Biochemist: One isoleucine stands out at this site, a greasy side chain on a helix crowded with arginines and glutamates. It belongs to our target, a hemerythrin-like domain-containing protein from Paraburkholderia.

The target sequence: MSFTDTLRHDHEAIFKLLDECQKLGISSEEGKKKLVQARALVQAHLKREDTQLYPVMQRHEETRELGAMYSTEMRHITADVNGFFDAYANGGSGLDYARHLGRTISQLRQRMTREEIRLYPAFANYCE

The starting design, a 63-residue minibinder: SREEAVATLRDLLGDFADDFIEVISQMPRPSALKNARFVRRRMGFSDRQARLFDRAVERILSQ

Co-folded model of the target and the binder:
Amino acid sequence: MSFTDTLRHDHEAIFKLLDECQKLGISSEEGKKKLVQARALVQAHLKREDTQLYPVMQRHEETRELGAMYSTEMRHITADVNGFFDAYANGGSGLDYARHLGRTISQLRQRMTREEIRLYPAFANYCE
Amino acid sequence: SREEAVATLRDLLGDFADDFIEVISQMPRPSALKNARFVRRRMGFSDRQARLFDRAVERILSQ
């Protein structure tokens, strides 16, 4: 299984976990535990990209510019995602949580689809 | 025709279509087909959409 295949598997696991967060809400103990799990998985995934994906793309002329562009965009997305997790780390309004989580899922789905269509194939073609 | 295949991919992939077409056009055919299968799975196409997608991809790759 290639490195980029493992990143695609991360995406599937992340969305499954976030969907569970959405179903459980922030008021239940199970929902709060699920959010802790989701935060850990998302942050670990983003760190794998920062340490094992973008630095490798930097070393290859064919992917250097693409990797730089995607890494720069990811800083904004990471800030928004961390802001969501920080805002509800200690609970909060169930309605505000549902709305904010929905926006966060949408943002991640858009980004992760772009990664699977553009970024990961470029890595696989030139860096693996 | 190629133009019809591009229009089909734009209908199926929306804003992702131009990037997808550029990517598969720049890689060897086996790699392009593998990538297309990942994209089809990610998008969650119906059986009909998947057949249209696969035919459009083959048209793009056949030149």
């Amino acid at each position: 299984m290639s490195f980029t295949d493992t990143l695609r598997h991360d995406h599937e696991a992340i969305f499954k976990l976030l969907d569970e967060c959405q179903k459980l809400g922030i008021s239940s103990e199970e929902g709060k535990k699920k959010l802790v799990q989701a935060r850990a998985l998302v942050q670990a995934h983003l760190k794998r990209e920062d340490t094992q994906l973008y630095p490798v793309m930097q070393r290859h002329e064919e992917t250097r510019e693409l990797g730089a562009m995607y890494s720069t965009e990811m800083r904004h997305i990471t800030a928004d995602v961390n802001g969501f997790f920080d805002a509800y780390a200690n609970g909060g309004s169930g309605l505000d949580y549902a709305r904010h989580l929905g926006r966060t899922i949408s943002q991640l789905r858009q980004r992760m689809t772009r990664e699977e269509i553009r970024l990961y194939p470029a890595f696989a073609n030139y860096c693996e | 025709s190629r133009e019809e295949a591009v229009a089909t991919l734009r209908d199926l992939l929306g804003d992702f279509a131009d990037d997808f077409i550029e990517v598969i056009s720049q890689m060897p055919r086996p790699s392009a087909l593998k990538n297309a299968r990942f994209v089809r799975r990610r998008m969650g196409f119906s059986d009909r959409q998947a057949r249209l997608f696969d035919r459009a991809v083959e048209r793009i790759l056949s030149q």

What kind of evidence do we have?

Structural biologist: Every complex is modeled, and every binding outcome is a prediction drawn from those models, with nothing measured. That isoleucine is the target's Ile117, and the binder faces the site with its second and third helices.

Biochemist: The first step makes two replacements in the binder, Asp19→Tyr and Phe38→Ala. What happens?

Structural biologist: Asp19 lies against the target's Arg118, and Phe38 against its Arg8. The variant is expected to be a weaker binder. It has no reliable placement on the target, so I can't describe new contacts or divide the blame.

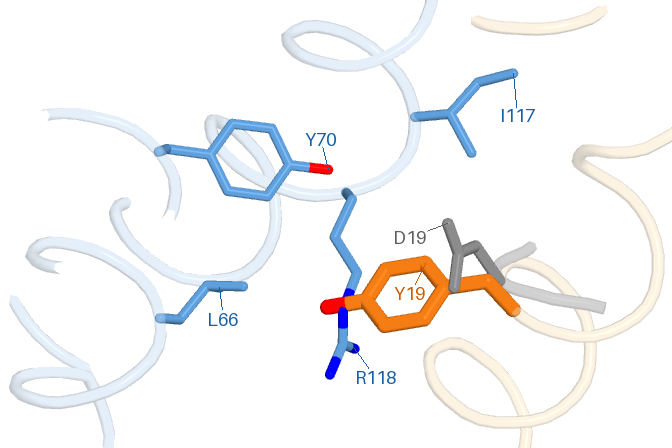
Asp19→Tyr, overlaid on the earlier design's pose near the target's Ile117 and Arg118, with the old side chain gray, the new one orange and target residues blue. Each close-up shows one of several predicted models, with close polar atoms joined by dashes; only those that persist from model to model count as bonds in the text.

Biochemist: What about Phe16→Val with Val39→Ala?

Structural biologist: Phe16, on the second helix, covers the target's Thr113, Arg114 and Ile117, and Val39 reaches Ile117 from the third. The pair is expected to hurt. The pose is again uncertain, but both side chains shrink, which may leave the isoleucine poorly buried.

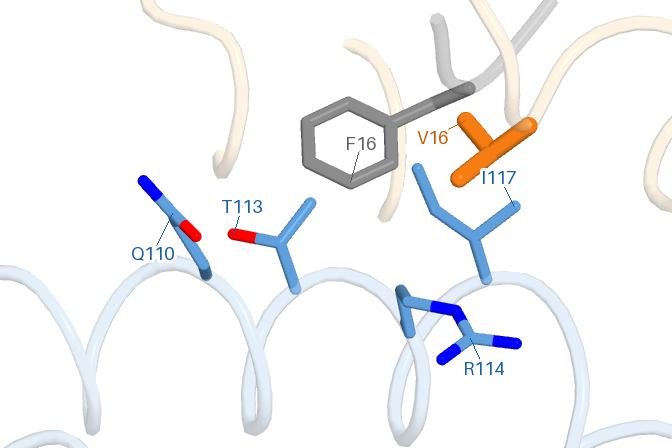
Phe16→Val with the target's Thr113, Arg114 and Ile117.

Biochemist: And Phe16→Val with Arg41→Tyr?

Structural biologist: Besides Phe16's packing, this involves Arg41's salt bridge to the target's Glu12. It scores far below the starting design, and no dependable pose emerges. Giving up a ring and a charge pair together could explain that.

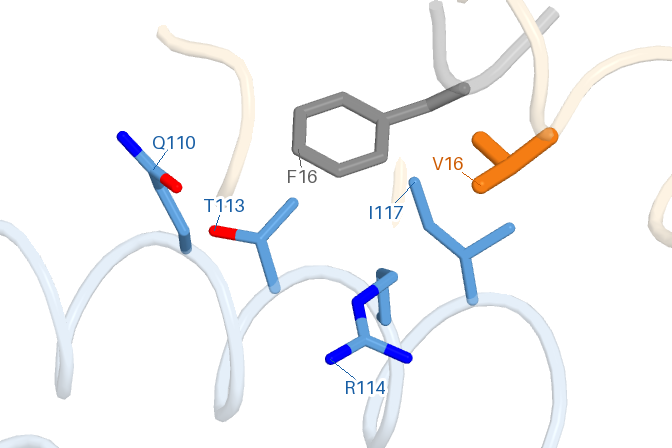
Phe16→Val beside the target's Gln110, Thr113, Arg114 and Ile117.

Biochemist: How does Phe38→Tyr do alone?

Structural biologist: The original ring, on the third helix, rests on the target's Arg8. The prediction is about level, so the starting design stays. Tyrosine keeps that contact and also packs against and hydrogen-bonds to the target's Glu116. A bond so close to solvent may only replace one made with water.

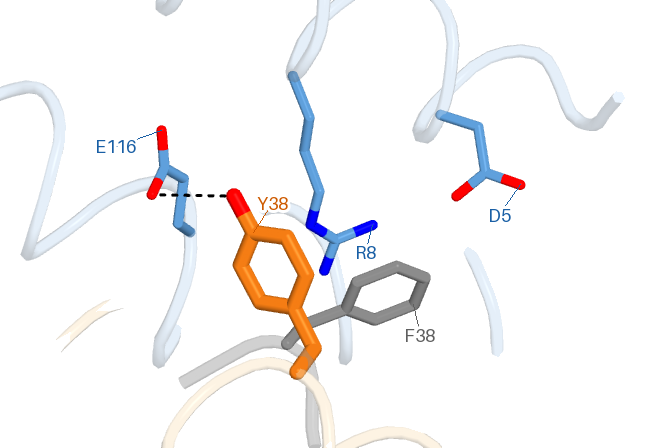
Phe38→Tyr with the target's Asp5, Arg8 and Glu116.

Biochemist: And Met43→Phe, further along that helix?

Structural biologist: Met43 only grazes the target's Thr113. The replacement is predicted to stabilize the complex, and this becomes the best design so far. Phenylalanine packs on both Thr113 and Ile117, probably covering nonpolar surface that the flexible methionine leaves open. The binder's Asn35 also gains a hydrogen bond to the target's Arg8.

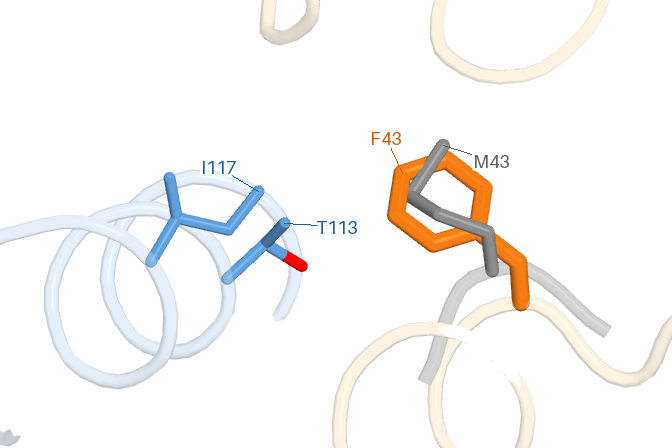
Met43→Phe with the target's Thr113 and Ile117.

Biochemist: With Phe43 carried forward, what do Phe16→Ser and Asn35→Asp do?

Structural biologist: Phe16 spans its three target residues, while Asn35 has that bond to Arg8 and leans on the target's Pro121. The predicted loss is large. Ser16 reaches only Ile117, and Asp35 forms a salt bridge with Arg8 but leaves Pro121. The new charge pair apparently can't repay the missing packing.

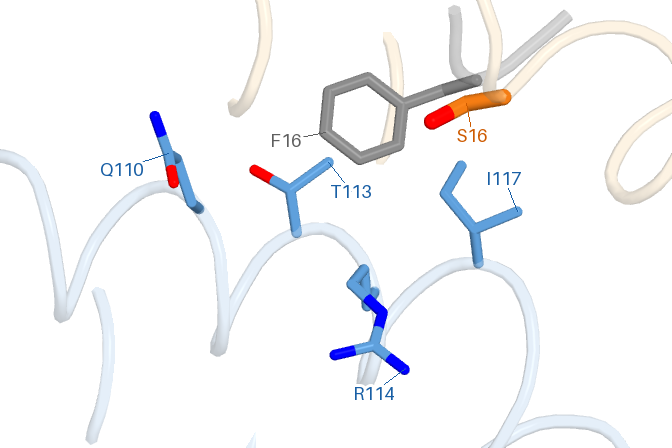
Phe16→Ser with the target's Thr113, Arg114 and Ile117.

Biochemist: Suppose we take Phe43→Met with Phe45→Leu.

Structural biologist: Phe43 sits on the target's Thr113 and Ile117, whereas Phe45, in a loop, has no lasting contact with the target. This is expected to be a much weaker binder. Methionine again just brushes Thr113, and Leu45 stays off the interface. Undoing step five likely matters, though Phe45 might also support the binder's own fold.

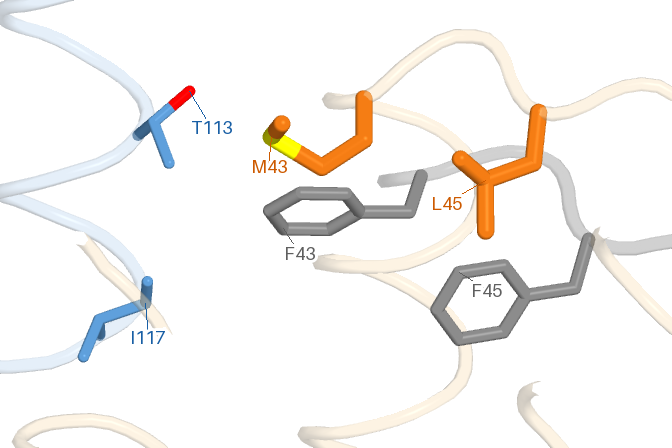
Phe43→Met and Phe45→Leu, shown with the target's Thr113 and Ile117.

Biochemist: What about Asp19→Gln and Val23→Leu on the second helix?

Structural biologist: Asp19 now has a salt bridge to the target's Arg118, and Val23 fits against Arg118 and Pro121. The pair is predicted to destabilize the complex severely. With no trustworthy pose, I can only suggest that the charge is missed or that leucine crowds the space.

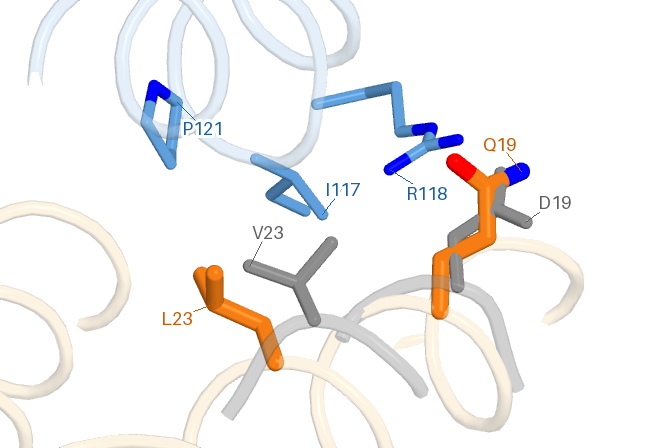
Asp19→Gln and Val23→Leu with the target's Ile117, Arg118 and Pro121.

Biochemist: And Phe20→Val?

Structural biologist: Phe20 hardly reaches the target's Ile117. The variant scores below the best design so far. Valine does pack on Ile117, but the binder's Val23 slips off the target's Arg118, and Asn35 loses its bond to Arg8. Perhaps the ring braces the binder's helices and so positions other residues.

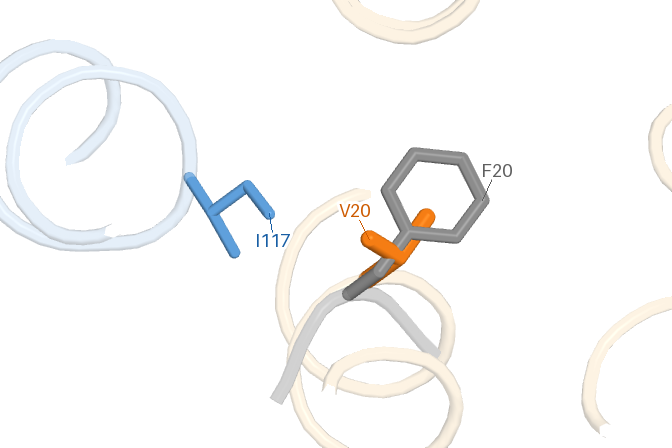
Phe20→Val with the target's Ile117.

Biochemist: How about Lys34→Gln?

Structural biologist: Lys34, on the third helix, forms a salt bridge with the target's Asp5. Predicted binding is essentially unchanged, and the lysine stays. Glutamine makes no steady contact and the binder's Asn35 lets go of Arg8, while its Arg42 regains packing on the target's Glu116. That salt bridge seems dispensable.

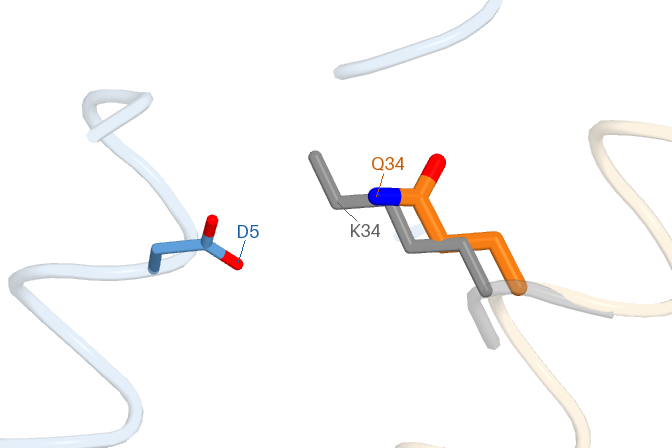
Lys34→Gln with the target's Asp5.

Biochemist: What does Phe16→Asp do by itself?

Structural biologist: The ring lies across the target's Thr113, Arg114 and Ile117, and replacing it is expected to hurt. Aspartate retains only Ile117 and forms no salt bridge with Arg114. This isolates position 16, and suggests that a broad surface serves better there than a short, charged group.

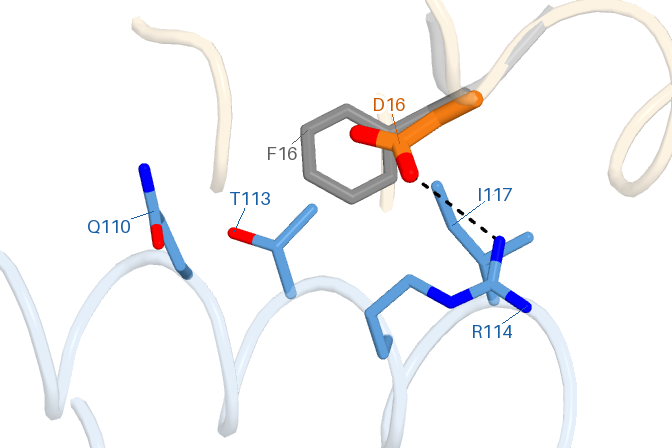
Phe16→Asp with the target's Thr113, Arg114 and Ile117.

Biochemist: And Asn35→Leu with Phe38→Tyr?

Structural biologist: Both original residues contact the target's Arg8, and Asn35 also touches Pro121. The result is a predicted loss. Tyr38 bonds to the target's Glu116 as before, while Leu35 keeps Pro121 but cannot hydrogen-bond to Arg8. I suspect the leucine, since the tyrosine alone is neutral in the starting design.

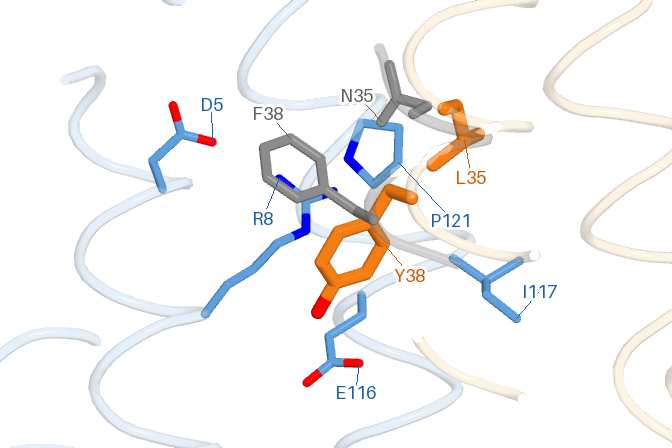
Asn35→Leu and Phe38→Tyr with the target's Arg8, Glu116 and Pro121.

Biochemist: What if Phe38→Tyr comes with Lys34→Phe?

Structural biologist: Phe38 rests on the target's Arg8, and Lys34 pairs with its Asp5. We get a variant that is expected to be a weaker binder. Tyr38 again reaches the target's Glu116, but Phe34 finds no steady partner, and the binder's Val23 and Asn35 each lose an arginine contact. Since glutamine is tolerated at 34, a bulky ring on this polar edge may be the trouble.

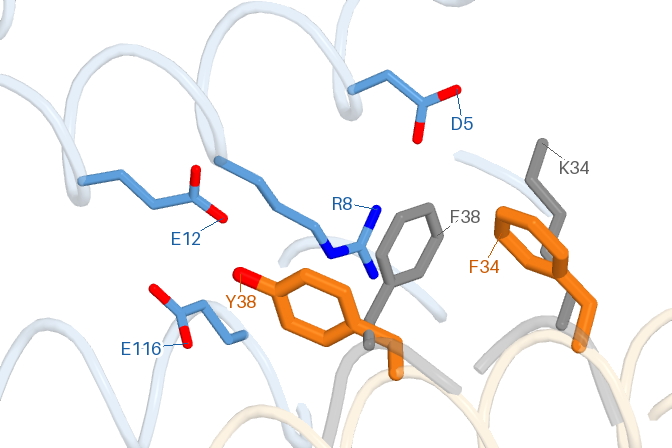
Lys34→Phe and Phe38→Tyr with the target's Asp5, Arg8, Glu12 and Glu116.

Biochemist: How do Phe16→Tyr and Asn35→Gln fare?

Structural biologist: Phe16 covers the patch around the target's Ile117, and Asn35 links its Arg8 and Pro121. Together they give a predicted gain, making this the best design so far. Tyr16 preserves the ring's contacts. Gln35 keeps both of its partners and adds a hydrogen bond to the backbone of the target's Glu116, plausibly through its extra reach. The backbone of the binder's Gln26 also bonds to the target's Asn125. Neither replacement appears alone, so I can't assign the credit.

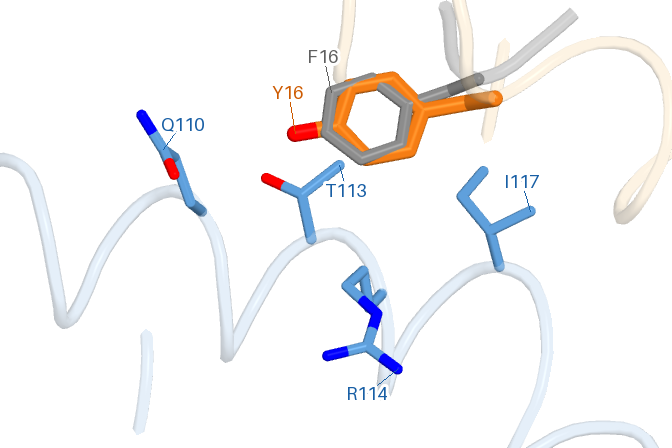
Phe16→Tyr with the target's Thr113, Arg114 and Ile117.

Biochemist: Keeping those two, what about Met27→Ile and Phe38→Tyr?

Structural biologist: Met27, in the loop between the two helices, touches the target's Pro121, and Phe38 now packs on its Arg8 and Glu116. The variant scores about even and isn't kept. Ile27 shifts to the target's Asn125, and Tyr38 bonds to Glu116, but the binder's Gln26 loses its backbone bond and Asp19 trades Arg118 for Arg114 as its salt-bridge partner. The changes seem to cancel.

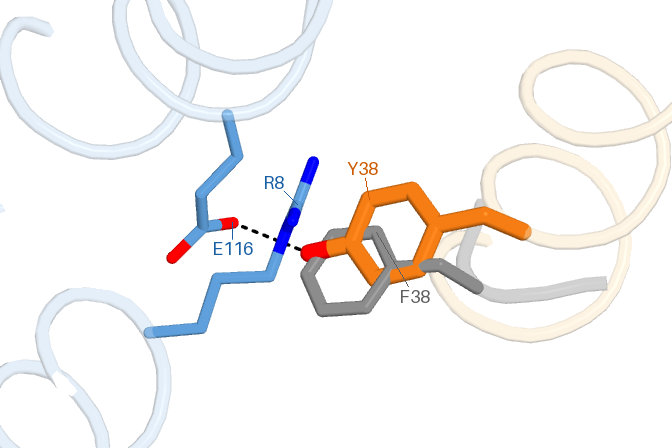
Phe38→Tyr with the target's Arg8 and Glu116.

Biochemist: And Gln35→Val?

Structural biologist: Gln35 hydrogen-bonds to the target's Arg8 and Glu116 backbone while lying on Pro121. The replacement is expected to hurt badly. Valine keeps only Pro121, and the binder's Glu22 and Val23 lose their contacts with the target's Arg118. The long amide probably ties two target helices to the binder, which a short nonpolar side chain cannot do.

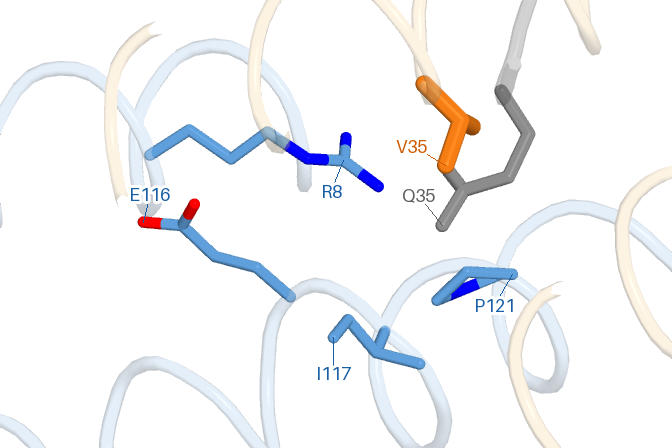
Gln35→Val with the target's Arg8, Glu116, Ile117 and Pro121.

Biochemist: What happens with Tyr16→Asp and Phe43→Met?

Structural biologist: Both rings touch the target's Thr113, and Tyr16 also covers Arg114 and Ile117. This scores far below the best design so far. Asp16 holds only Ile117, Met43 still meets Thr113, and the binder's Arg42 settles against the target's His11 and Phe15. Removing both rings may let the binder shift off this patch.

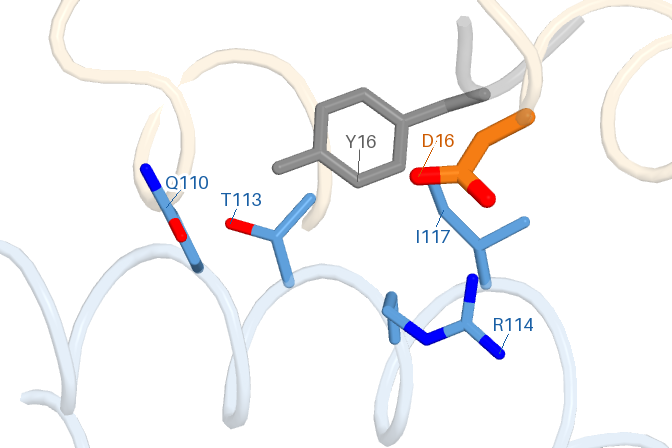
Tyr16→Asp with the target's Thr113, Arg114 and Ile117.

Biochemist: And Met27→His with Phe38→Asp?

Structural biologist: Met27 sits on the target's Pro121, and Phe38 on its Arg8 and Glu116. The combination is predicted to destabilize the complex. His27 touches Pro121 and Asn125. Asp38 forms a salt bridge with Arg8, but leaves Glu116 and lies near the target's like-charged Asp5. Repulsion and lost packing could outweigh the bridge, though the histidine may contribute.

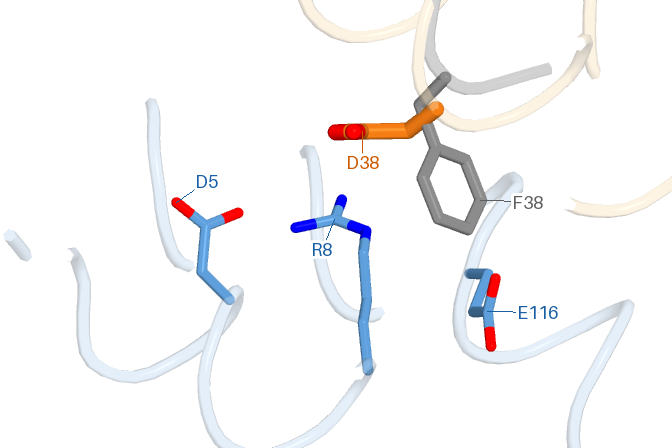
Phe38→Asp with the target's Asp5, Arg8 and Glu116.

Biochemist: What about Val23→Ala?

Structural biologist: Val23 nestles against the target's Arg118 and Pro121. Here there is a predicted loss. Alanine only skims those two and Ile117, and the binder's Asp19 loses its salt bridge to Arg118. Valine likely fills the gap and helps hold that arginine in place.

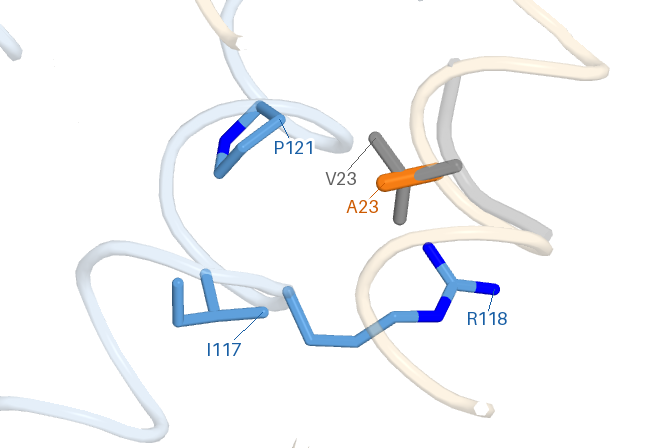
Val23→Ala with the target's Ile117, Arg118 and Pro121.

Biochemist: So which design comes out best overall?

Structural biologist: The one from step fourteen, carrying Phe16→Tyr, Asn35→Gln and Met43→Phe. It is expected to be a much stronger binder than the starting design, and its interface is modeled with confidence.

Its sequence: SREEAVATLRDLLGDYADDFIEVISQMPRPSALKQARFVRRRFGFSDRQARLFDRAVERILSQ

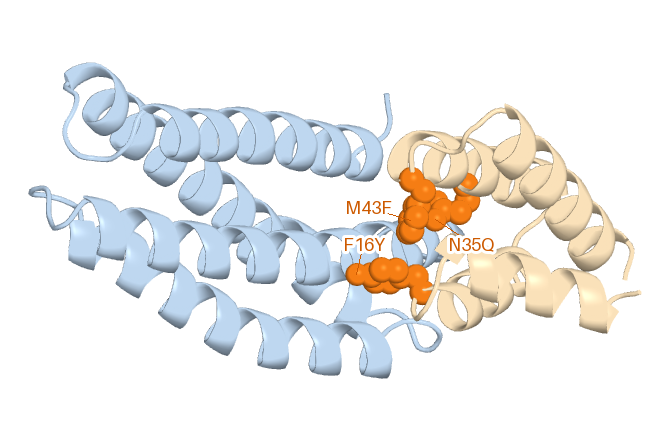
The whole final complex, with the target pale blue, the binder pale orange and the side chains that differ from the start as orange spheres.

Biochemist: What does this target want from a binder?

Structural biologist: The predictions favor broad cover over the target's Thr113, Arg114 and Ile117, with aromatic rings at binder positions 16 and 43 and valine at 39 alongside. They favor glutamine at 35, reaching the target's Arg8 and Glu116 backbone, and valine at 23 against its Arg118 and Pro121. In the best model, the binder's Asp19 and Glu22 pair with Arg118 and its Arg42 with Glu116, although none is replaced alone. Position 38 accepts phenylalanine or tyrosine, 34 accepts lysine or glutamine, and Phe20 is worth keeping despite its slight contact.

The predictions disfavor small side chains at 16, nonpolar ones at 35 and trimming the valine at 23. A ring at 34 and an aspartate at 38 also look unpromising, though both appear only in pairs. Around this site, a new salt bridge is not expected to make up for lost packing.